# Designing an antibody Fv against a DUF7662 domain-containing protein

The target is a DUF7662 domain-containing protein from the Terrabacteria group.

Target sequence: MYSGKYLPIYDYLRKVKTNEVTLSFGEIEEILKFTLPKSAYIHSAWWANDIKSHPQAKSWLQAGWKTKKIELRKTVTFEKTLAPLL

Starting Fv, numbered sequentially along each chain: VH: QVQLQQSGPRLVRPSQTLSLTCAISGDSVSAPHARWSWIRQSPSRGLEWLGRTRILPVPTNDYAVSVKSRITVNPDTSRNQFTLQLNSVTPEDTALYYCARNGPRTTGSAVHYFLYWGQGTLVTVSS VL: QSALTQPASVSGSPGQSITISCTGTSSDVGGRDYVNWYQQHPDKAPKVLLYEVSKRPSGVSSRFSGSKSGNTASLTISGLQAEDQADYHCSSFNLKVGFVFGGGTKLTVL

Co-folded model of the target and the binder:
Amino acid sequence: MYSGKYLPIYDYLRKVKTNEVTLSFGEIEEILKFTLPKSAYIHSAWWANDIKSHPQAKSWLQAGWKTKKIELRKTVTFEKTLAPLL
Amino acid sequence: QVQLQQSGPRLVRPSQTLSLTCAISGDSVSAPHARWSWIRQSPSRGLEWLGRTRILPVPTNDYAVSVKSRITVNPDTSRNQFTLQLNSVTPEDTALYYCARNGPRTTGSAVHYFLYWGQGTLVTVSS
Amino acid sequence: QSALTQPASVSGSPGQSITISCTGTSSDVGGRDYVNWYQQHPDKAPKVLLYEVSKRPSGVSSRFSGSKSGNTASLTISGLQAEDQADYHCSSFNLKVGFVFGGGTKLTVL
């Protein structure tokens, strides 16, 4: 169960019925109710699917999703995984 | 061409519920990334966003803090429309009410402006 | 008590340029580029002129331009025409509050 800063992303993605969803950076900030950090806008690595280096990744990985395609400053595409990480 | 047609009563008594309907043509209430809002306008407060609804990808409603305890916005896929319900109205709720849709999806992050507007419904709250 | 501050009125002569200001805070106007401008003629719904500070939807004249500096956005109308006489509203998006509007500016073309 994710309980960190990015909990609204976790909660949102658990409700998505499709296997893929594309969100604009603006839509992600509306879900969060706060702005993403500069590194999320500048570095695709911020969106990497690596819990060890990127603890924010727990919010989508533990929801059963992974990032698939990053268009910095524009959109993030999430893809549903076969099994959620614990 | 998206068109929004409003209907509903023009006079509502204090403490009752104000109910308005916005019928959609040229688009679907469940269109991807579409966001359907109610906005009102009065001489004393100008334009005031009340709330919005969306169906996809996740059904979501957002309401202005000033009305959050009294407002409901509901989409209706079978009739291709969405409604406003504002409970416990007072004369302060007298205004010209508009429904609106955000800008087209093809403009990237253009979900933060209102491109399509209904014709407006002047609602008076009075005894 | 509008969330965003606009002058109550401005005026100009045909052919001149005018500028309408819209001042907010770092949480709305200053924070992200979500500032929009709407034109409203009497008895009509608002019509978007600009979105994301300076972008024009299809069909809007290039006489309308927008900019932002700090917490103040500006709408500039060049080559004023009689049909530009209308009310002008700015709006923005605050992540905590939602959409916020200015009080509106009445433009008179003399």

All structures and binding outcomes here are computed predictions, not measurements.

## Variant 1

Combining VH R35Y with VL F93R and L95T is predicted to destabilize the starting complex severely. VH R35 forms salt bridges with target E27 and E30, whereas tyrosine only rests against E30. VL L95 lies across target E29, E30, K33, F34 and T35, but threonine just grazes T35. VL R93 pairs with target E30, apparently too little compensation, and the pose shifts at the expense of CDR-H2 packing.

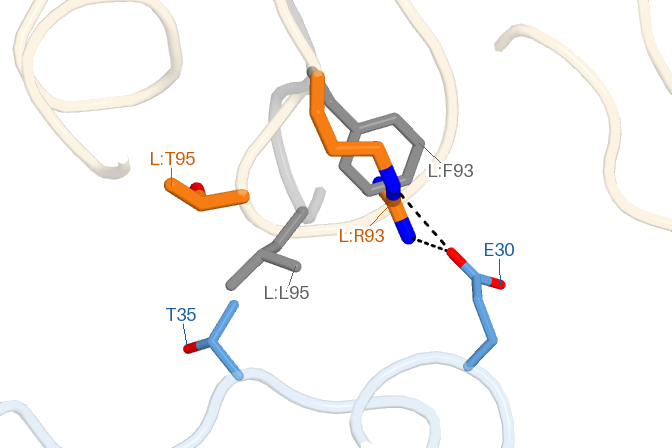
VL L95T and F93R near target E30 and T35, with the old binder laid onto the new pose (old side chains gray, new orange, target blue). Only one of the repeated predictions is pictured each time, with dashes for its possible hydrogen bonds; some don't hold up in repeat predictions, and the text doesn't count them.

## Variant 2

With VH R52K and VL L95Y, the design ranks lower than the current lead, still the starting Fv. Lysine preserves the salt bridge to target E30. Tyrosine hydrogen-bonds to target E29 but gives up leucine's contacts with E30, K33 and F34, suggesting a poorer fit. VH H112 also loses its hydrogen bond to target E30.

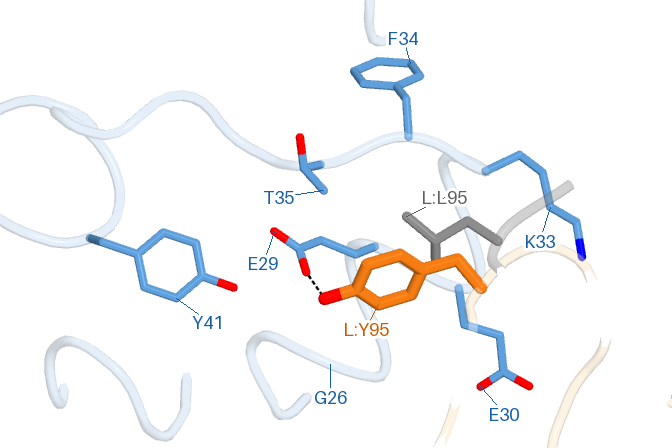
VL L95Y among target E29, E30, K33, F34 and T35.

## Variant 3

VH V58L together with VL R32H and L95Y ranks lower. VH L58 keeps valine's contacts with target Y12 and K15 but loses V16. VL H32 still meets target T35, without arginine's salt bridge to E29 or its contact with Y41. VL Y95 again covers only part of leucine's footprint.

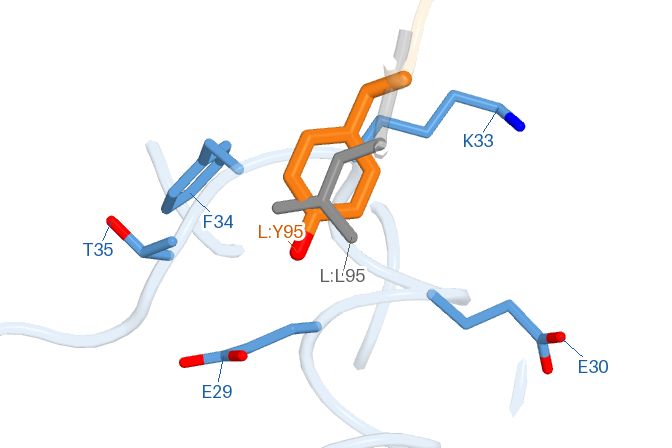
VL L95Y beside target E29, E30 and K33 to T35.

## Variant 4

The replacements VL L95R and K96R are predicted to destabilize the complex greatly, and no reliable binding mode emerges. VL K96 only brushes target K33 in the current lead, so the likelier cause is trading the well-seated leucine for a long, charged side chain.

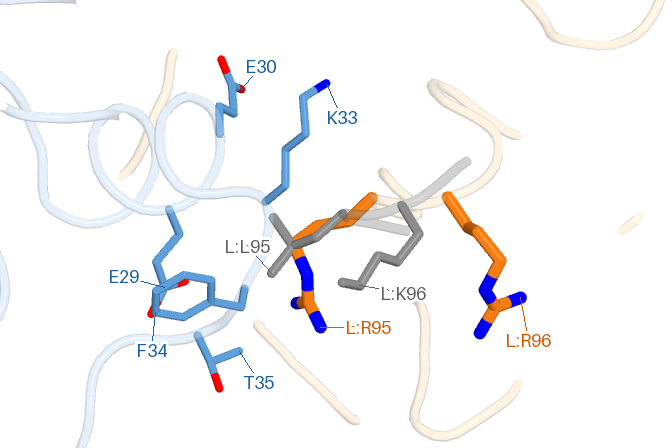
VL L95R and K96R with target E29, E30 and K33 to T35.

## Variant 5

Pairing VL Y34R with L95F lowers the ranking. VL R34 gains a salt bridge to target E30, where tyrosine only skimmed G26 and E29. VL F95 keeps most of leucine's contacts but loses target E30, which suggests that shape matters here as well as hydrophobicity.

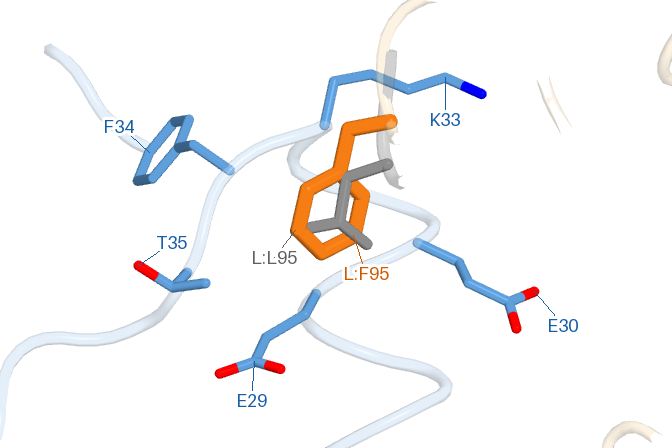
VL L95F against target E29, E30 and K33 to T35.

## Variant 6

VH P57V and VL F93Y leave the ranking essentially unchanged. Valine adds target V16 to proline's contact with V21, and tyrosine sits against target E30 as phenylalanine did. CDR-H3 gains contacts with target E27 and K74, while VL L95 loses target E30. These shifts may offset each other, and neither replacement is kept.

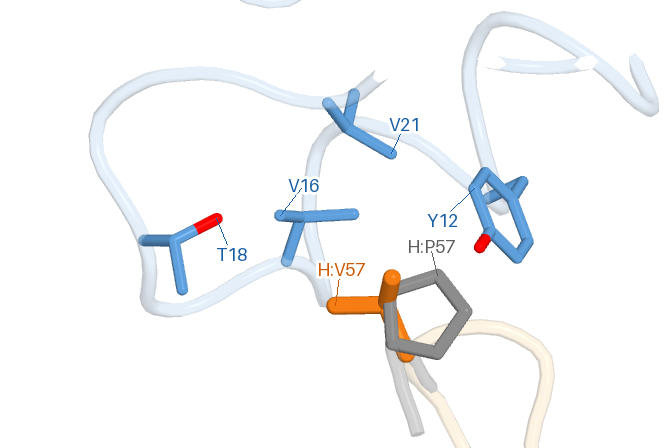
VH P57V near target Y12, V16, T18 and V21.

## Variant 7

A variant carrying VL R32Y, Y34R and K96R ranks about level with the current lead and is not adopted. VL Y32 retains only target T35, but VL R34 takes over the salt bridge to target E29. That carboxylate may accept a positive partner from either CDR-L1 position. VL R96 makes no lasting contact.

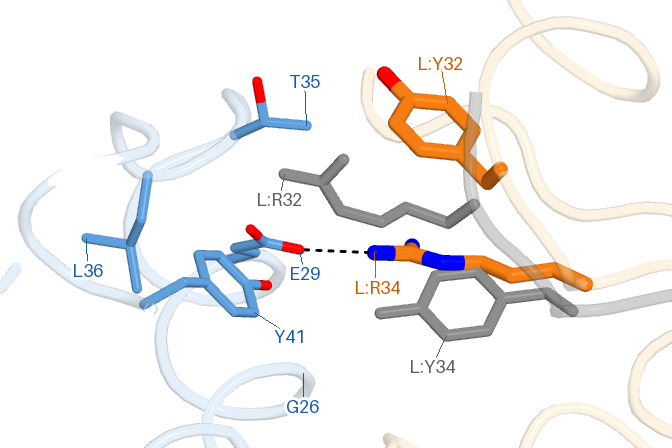
VL R32Y and Y34R around target G26, E29, T35 and Y41.

## Variant 8

VH R35Y plus VL L95H ranks far lower. The Fv cannot be placed with confidence, so any explanation rests on the old contacts. Tyrosine lacks the charge that pairs with target E27 and E30, and polar histidine is probably a poor substitute for leucine.

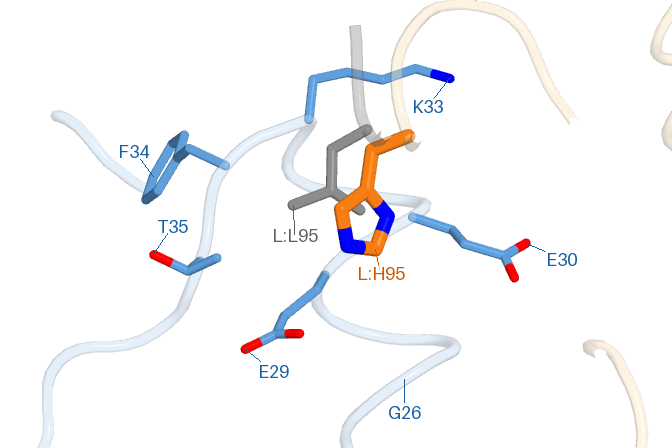
VL L95H with target E29, E30, K33, F34 and T35.

## Variant 9

Introducing VL R32F and Y34N is predicted to destabilize the complex sharply, leaving its geometry uncertain. Target E29 loses its arginine partner and, unlike in variant 7, is offered no substitute charge. That plausibly explains the difference.

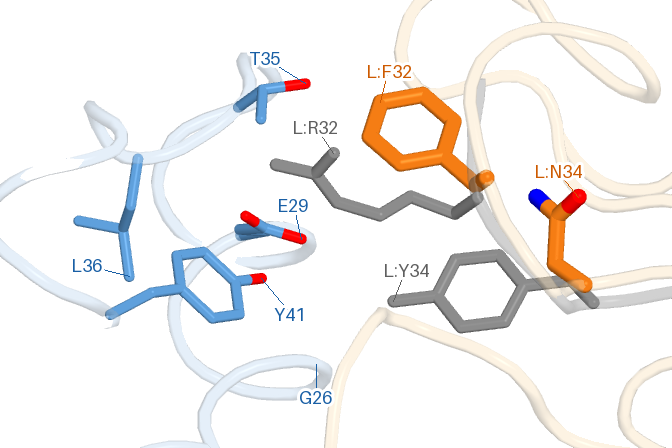
VL R32F and Y34N with target G26, E29, T35 and Y41.

## Variant 10

The combination of VL R32Y and L95F ranks lower. Tyrosine keeps target T35 but gives up the E29 salt bridge and the Y41 contact. Phenylalanine again falls short of leucine's coverage, this time missing target T35, and the hydrogen bond from VH H112 to target E30 disappears.

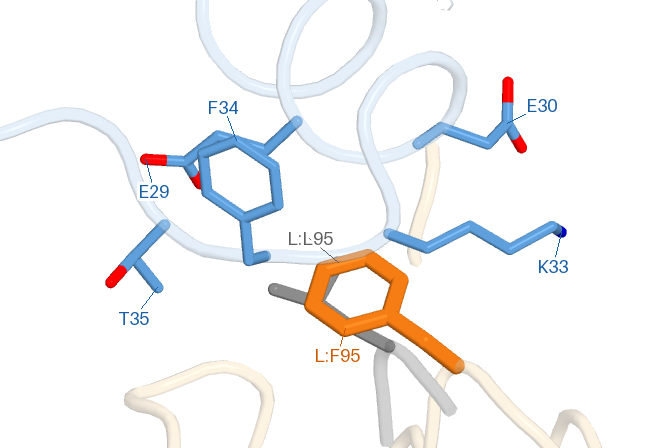
VL L95F alongside target E29, E30 and K33 to T35.

## Variant 11

With VH R52K, VL Y34W and VL L95R, the ranking falls steeply, and no dependable pose is found. Lysine can maintain the salt bridge to target E30, as variant 2 shows. Suspicion therefore falls more on the bulky tryptophan or on VL R95, which this design shares with variant 4.

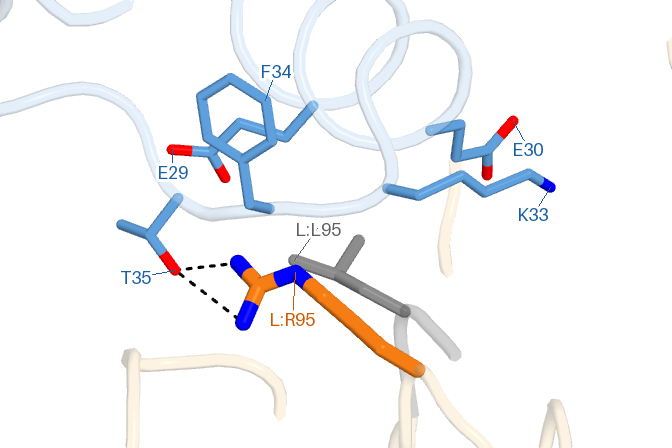
VL L95R with target E29, E30 and K33 to T35.

## Variant 12

VL R32P, F93W and L95I together are predicted to destabilize the complex. Proline abandons arginine's contacts with target E29, T35 and Y41, while tryptophan stays against E30. Isoleucine holds target K33, F34 and T35 but not E29 or E30, so even the branching of this side chain may matter.

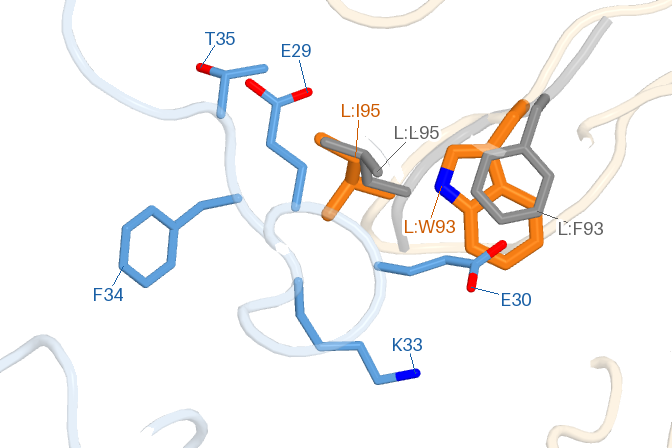
VL L95I and F93W beside target E29, E30 and K33 to T35.

## Variant 13

The design with VH H33L and VL L95K ranks much lower and has no trustworthy pose. VH H33 only grazes target T22 and E27 in the current lead. Lysine seems the likelier problem, as it puts a charge where leucine nestles against target K33 and F34.

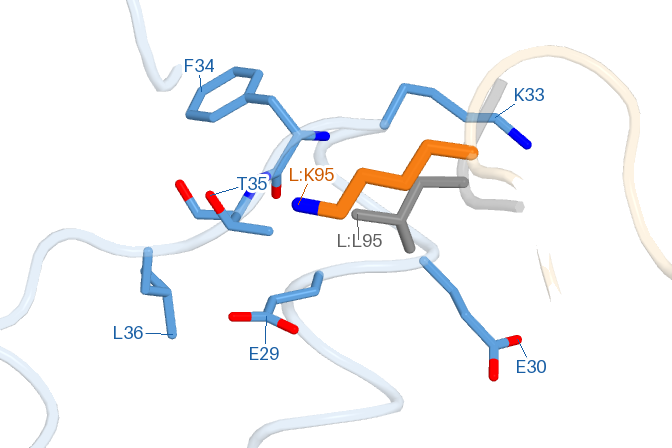
VL L95K, laid onto the earlier design's pose, near target E29, E30 and K33 to L36.

## Variant 14

VH P57W with VL F93N and L95S is predicted to be strongly destabilizing. No clear binding mode remains to inspect. Smaller polar residues probably remove CDR-L3 packing around target E30, and tryptophan may crowd target V21, but these effects cannot be separated.

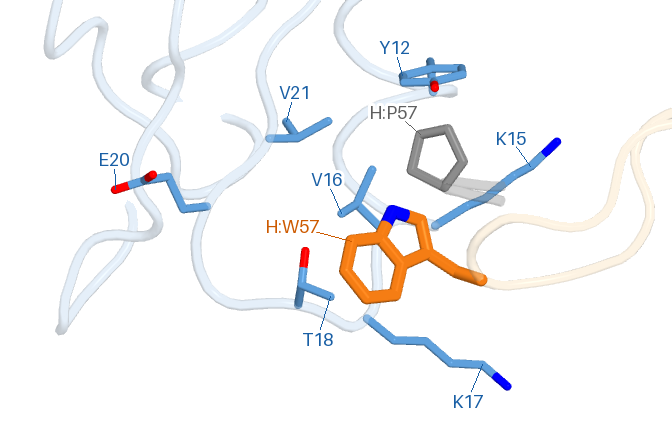
VH P57W, laid onto the earlier design's pose, near target V16, T18 and V21.

## Variant 15

For VH V58W and VL R32Y, the ranking is far lower and the pose unresolved. Tryptophan may be too large for valine's place against target Y12, K15 and V16. The VL replacement also removes the charged partner of target E29.

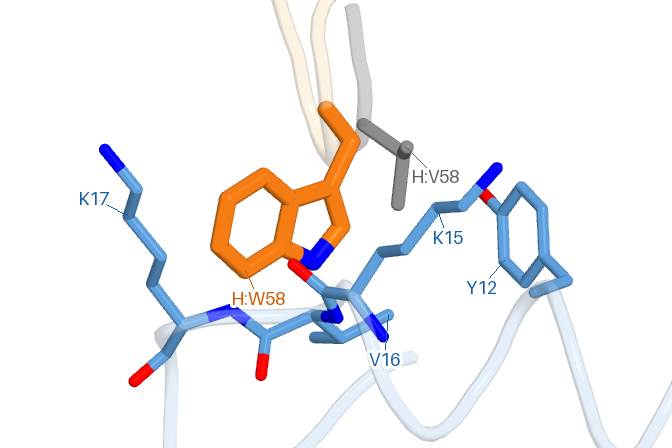
VH V58W, laid onto the earlier design's pose, beside target Y12, K15, V16 and K17.

## Variant 16

VH T106L, VH V111I and VL N94D are predicted to stabilize the complex, and all three pass into the current lead. The new side chains do little directly: VH L106 skims target S24, VH I111 brushes target E30 as valine did, and VL D94 has no steady partner.

The gains appear in neighboring CDR-H3 residues. VH R105 forms a salt bridge with target E27, VH G108 makes a backbone-to-backbone hydrogen bond with target K74, and VH A110 settles against target G26. The replacements may seat the loop better, though none can be credited alone.

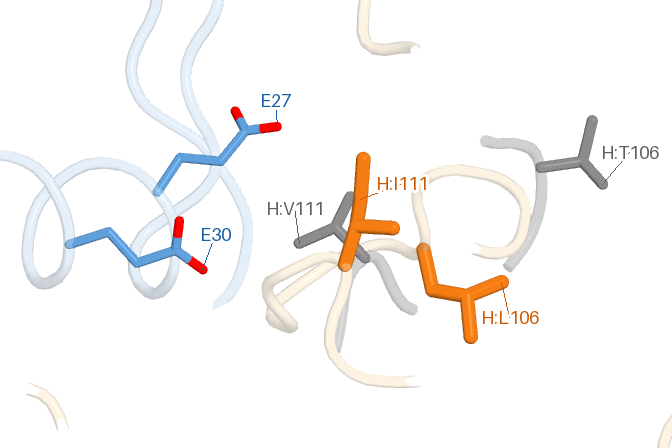
VH V111I and T106L with target E27 and E30.

## Variant 17

Adding VH R54L and G108S to the new lead gives a design that ranks higher, and both are kept. VH R54, initially paired with target E27, has already disengaged in the current lead, and leucine makes no steady contact either. VH S108 trades glycine's backbone hydrogen bond for glancing contacts with target S24, G26, R73 and K74.

Elsewhere, VH H33 gains a hydrogen bond to the backbone of target T22, and both it and VH R35 pack against target E27. However, the salt bridges from VH R35 to target E30 and from VH R105 to target E27 are lost, as is the VH A110 contact. This mixed exchange does not clearly explain the gain.

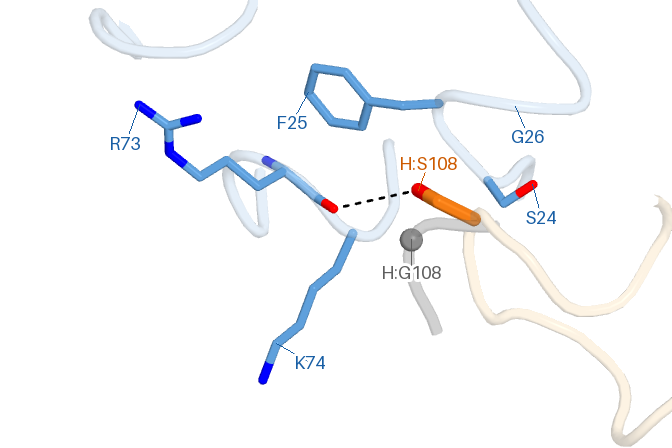
VH G108S near target S24, F25, G26, R73 and K74.

## The final design and what the target wants

Variant 17 is the best overall and ranks far higher than the start. It carries VH R54L, T106L, G108S and V111I, plus VL N94D, and its interface is predicted with confidence.

Final sequence: VH: QVQLQQSGPRLVRPSQTLSLTCAISGDSVSAPHARWSWIRQSPSRGLEWLGRTLILPVPTNDYAVSVKSRITVNPDTSRNQFTLQLNSVTPEDTALYYCARNGPRLTSSAIHYFLYWGQGTLVTVSS VL: QSALTQPASVSGSPGQSITISCTGTSSDVGGRDYVNWYQQHPDKAPKVLLYEVSKRPSGVSSRFSGSKSGNTASLTISGLQAEDQADYHCSSFDLKVGFVFGGGTKLTVL

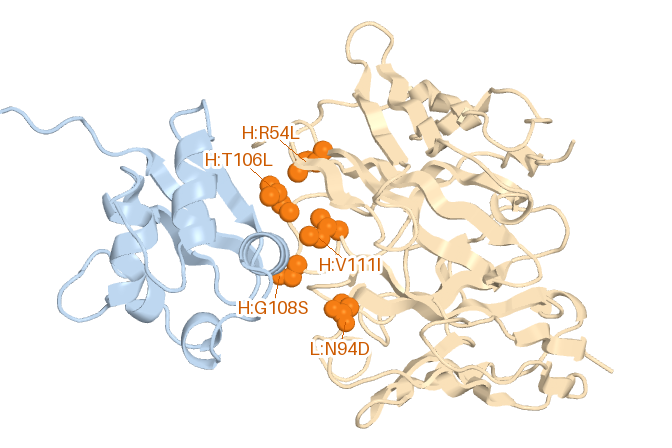
The final complex, with the target pale blue, the binder pale orange and side chains that differ from the start as orange spheres.

The predictions favor positive side chains facing the target's acidic helix: VH R35 for target E27, VL R32 for target E29 and VH R52 for target E30. Hydrogen bonds from VH H33 to target T22 and E27, from VH H112 to target E30, and from VL R32 to target L36 and Y41 support these pairs. VH D62 lies close to target E30, a possible repulsion that remains untested.

Around these charges, the models favor nonpolar side chains of the right size. These are leucine at VL 95 against target E29, E30 and K33 to T35, an aromatic ring at VL 93 against target E30, and compact residues at VH 57 and 58 facing target Y12, K15, V16 and V21. In CDR-H3, VH L106 ends up against target T22, and VH I111 against target E27 and E30.

The predictions argue against tryptophan at VH 57 or 58, tyrosine at VH 35, and leaving target E29 without a positive partner. Every variant that replaces VL L95 also ranks lower, although each carries other changes. The predicted gains come from keeping the central residues and varying lightly engaged positions around them, mostly in CDR-H3.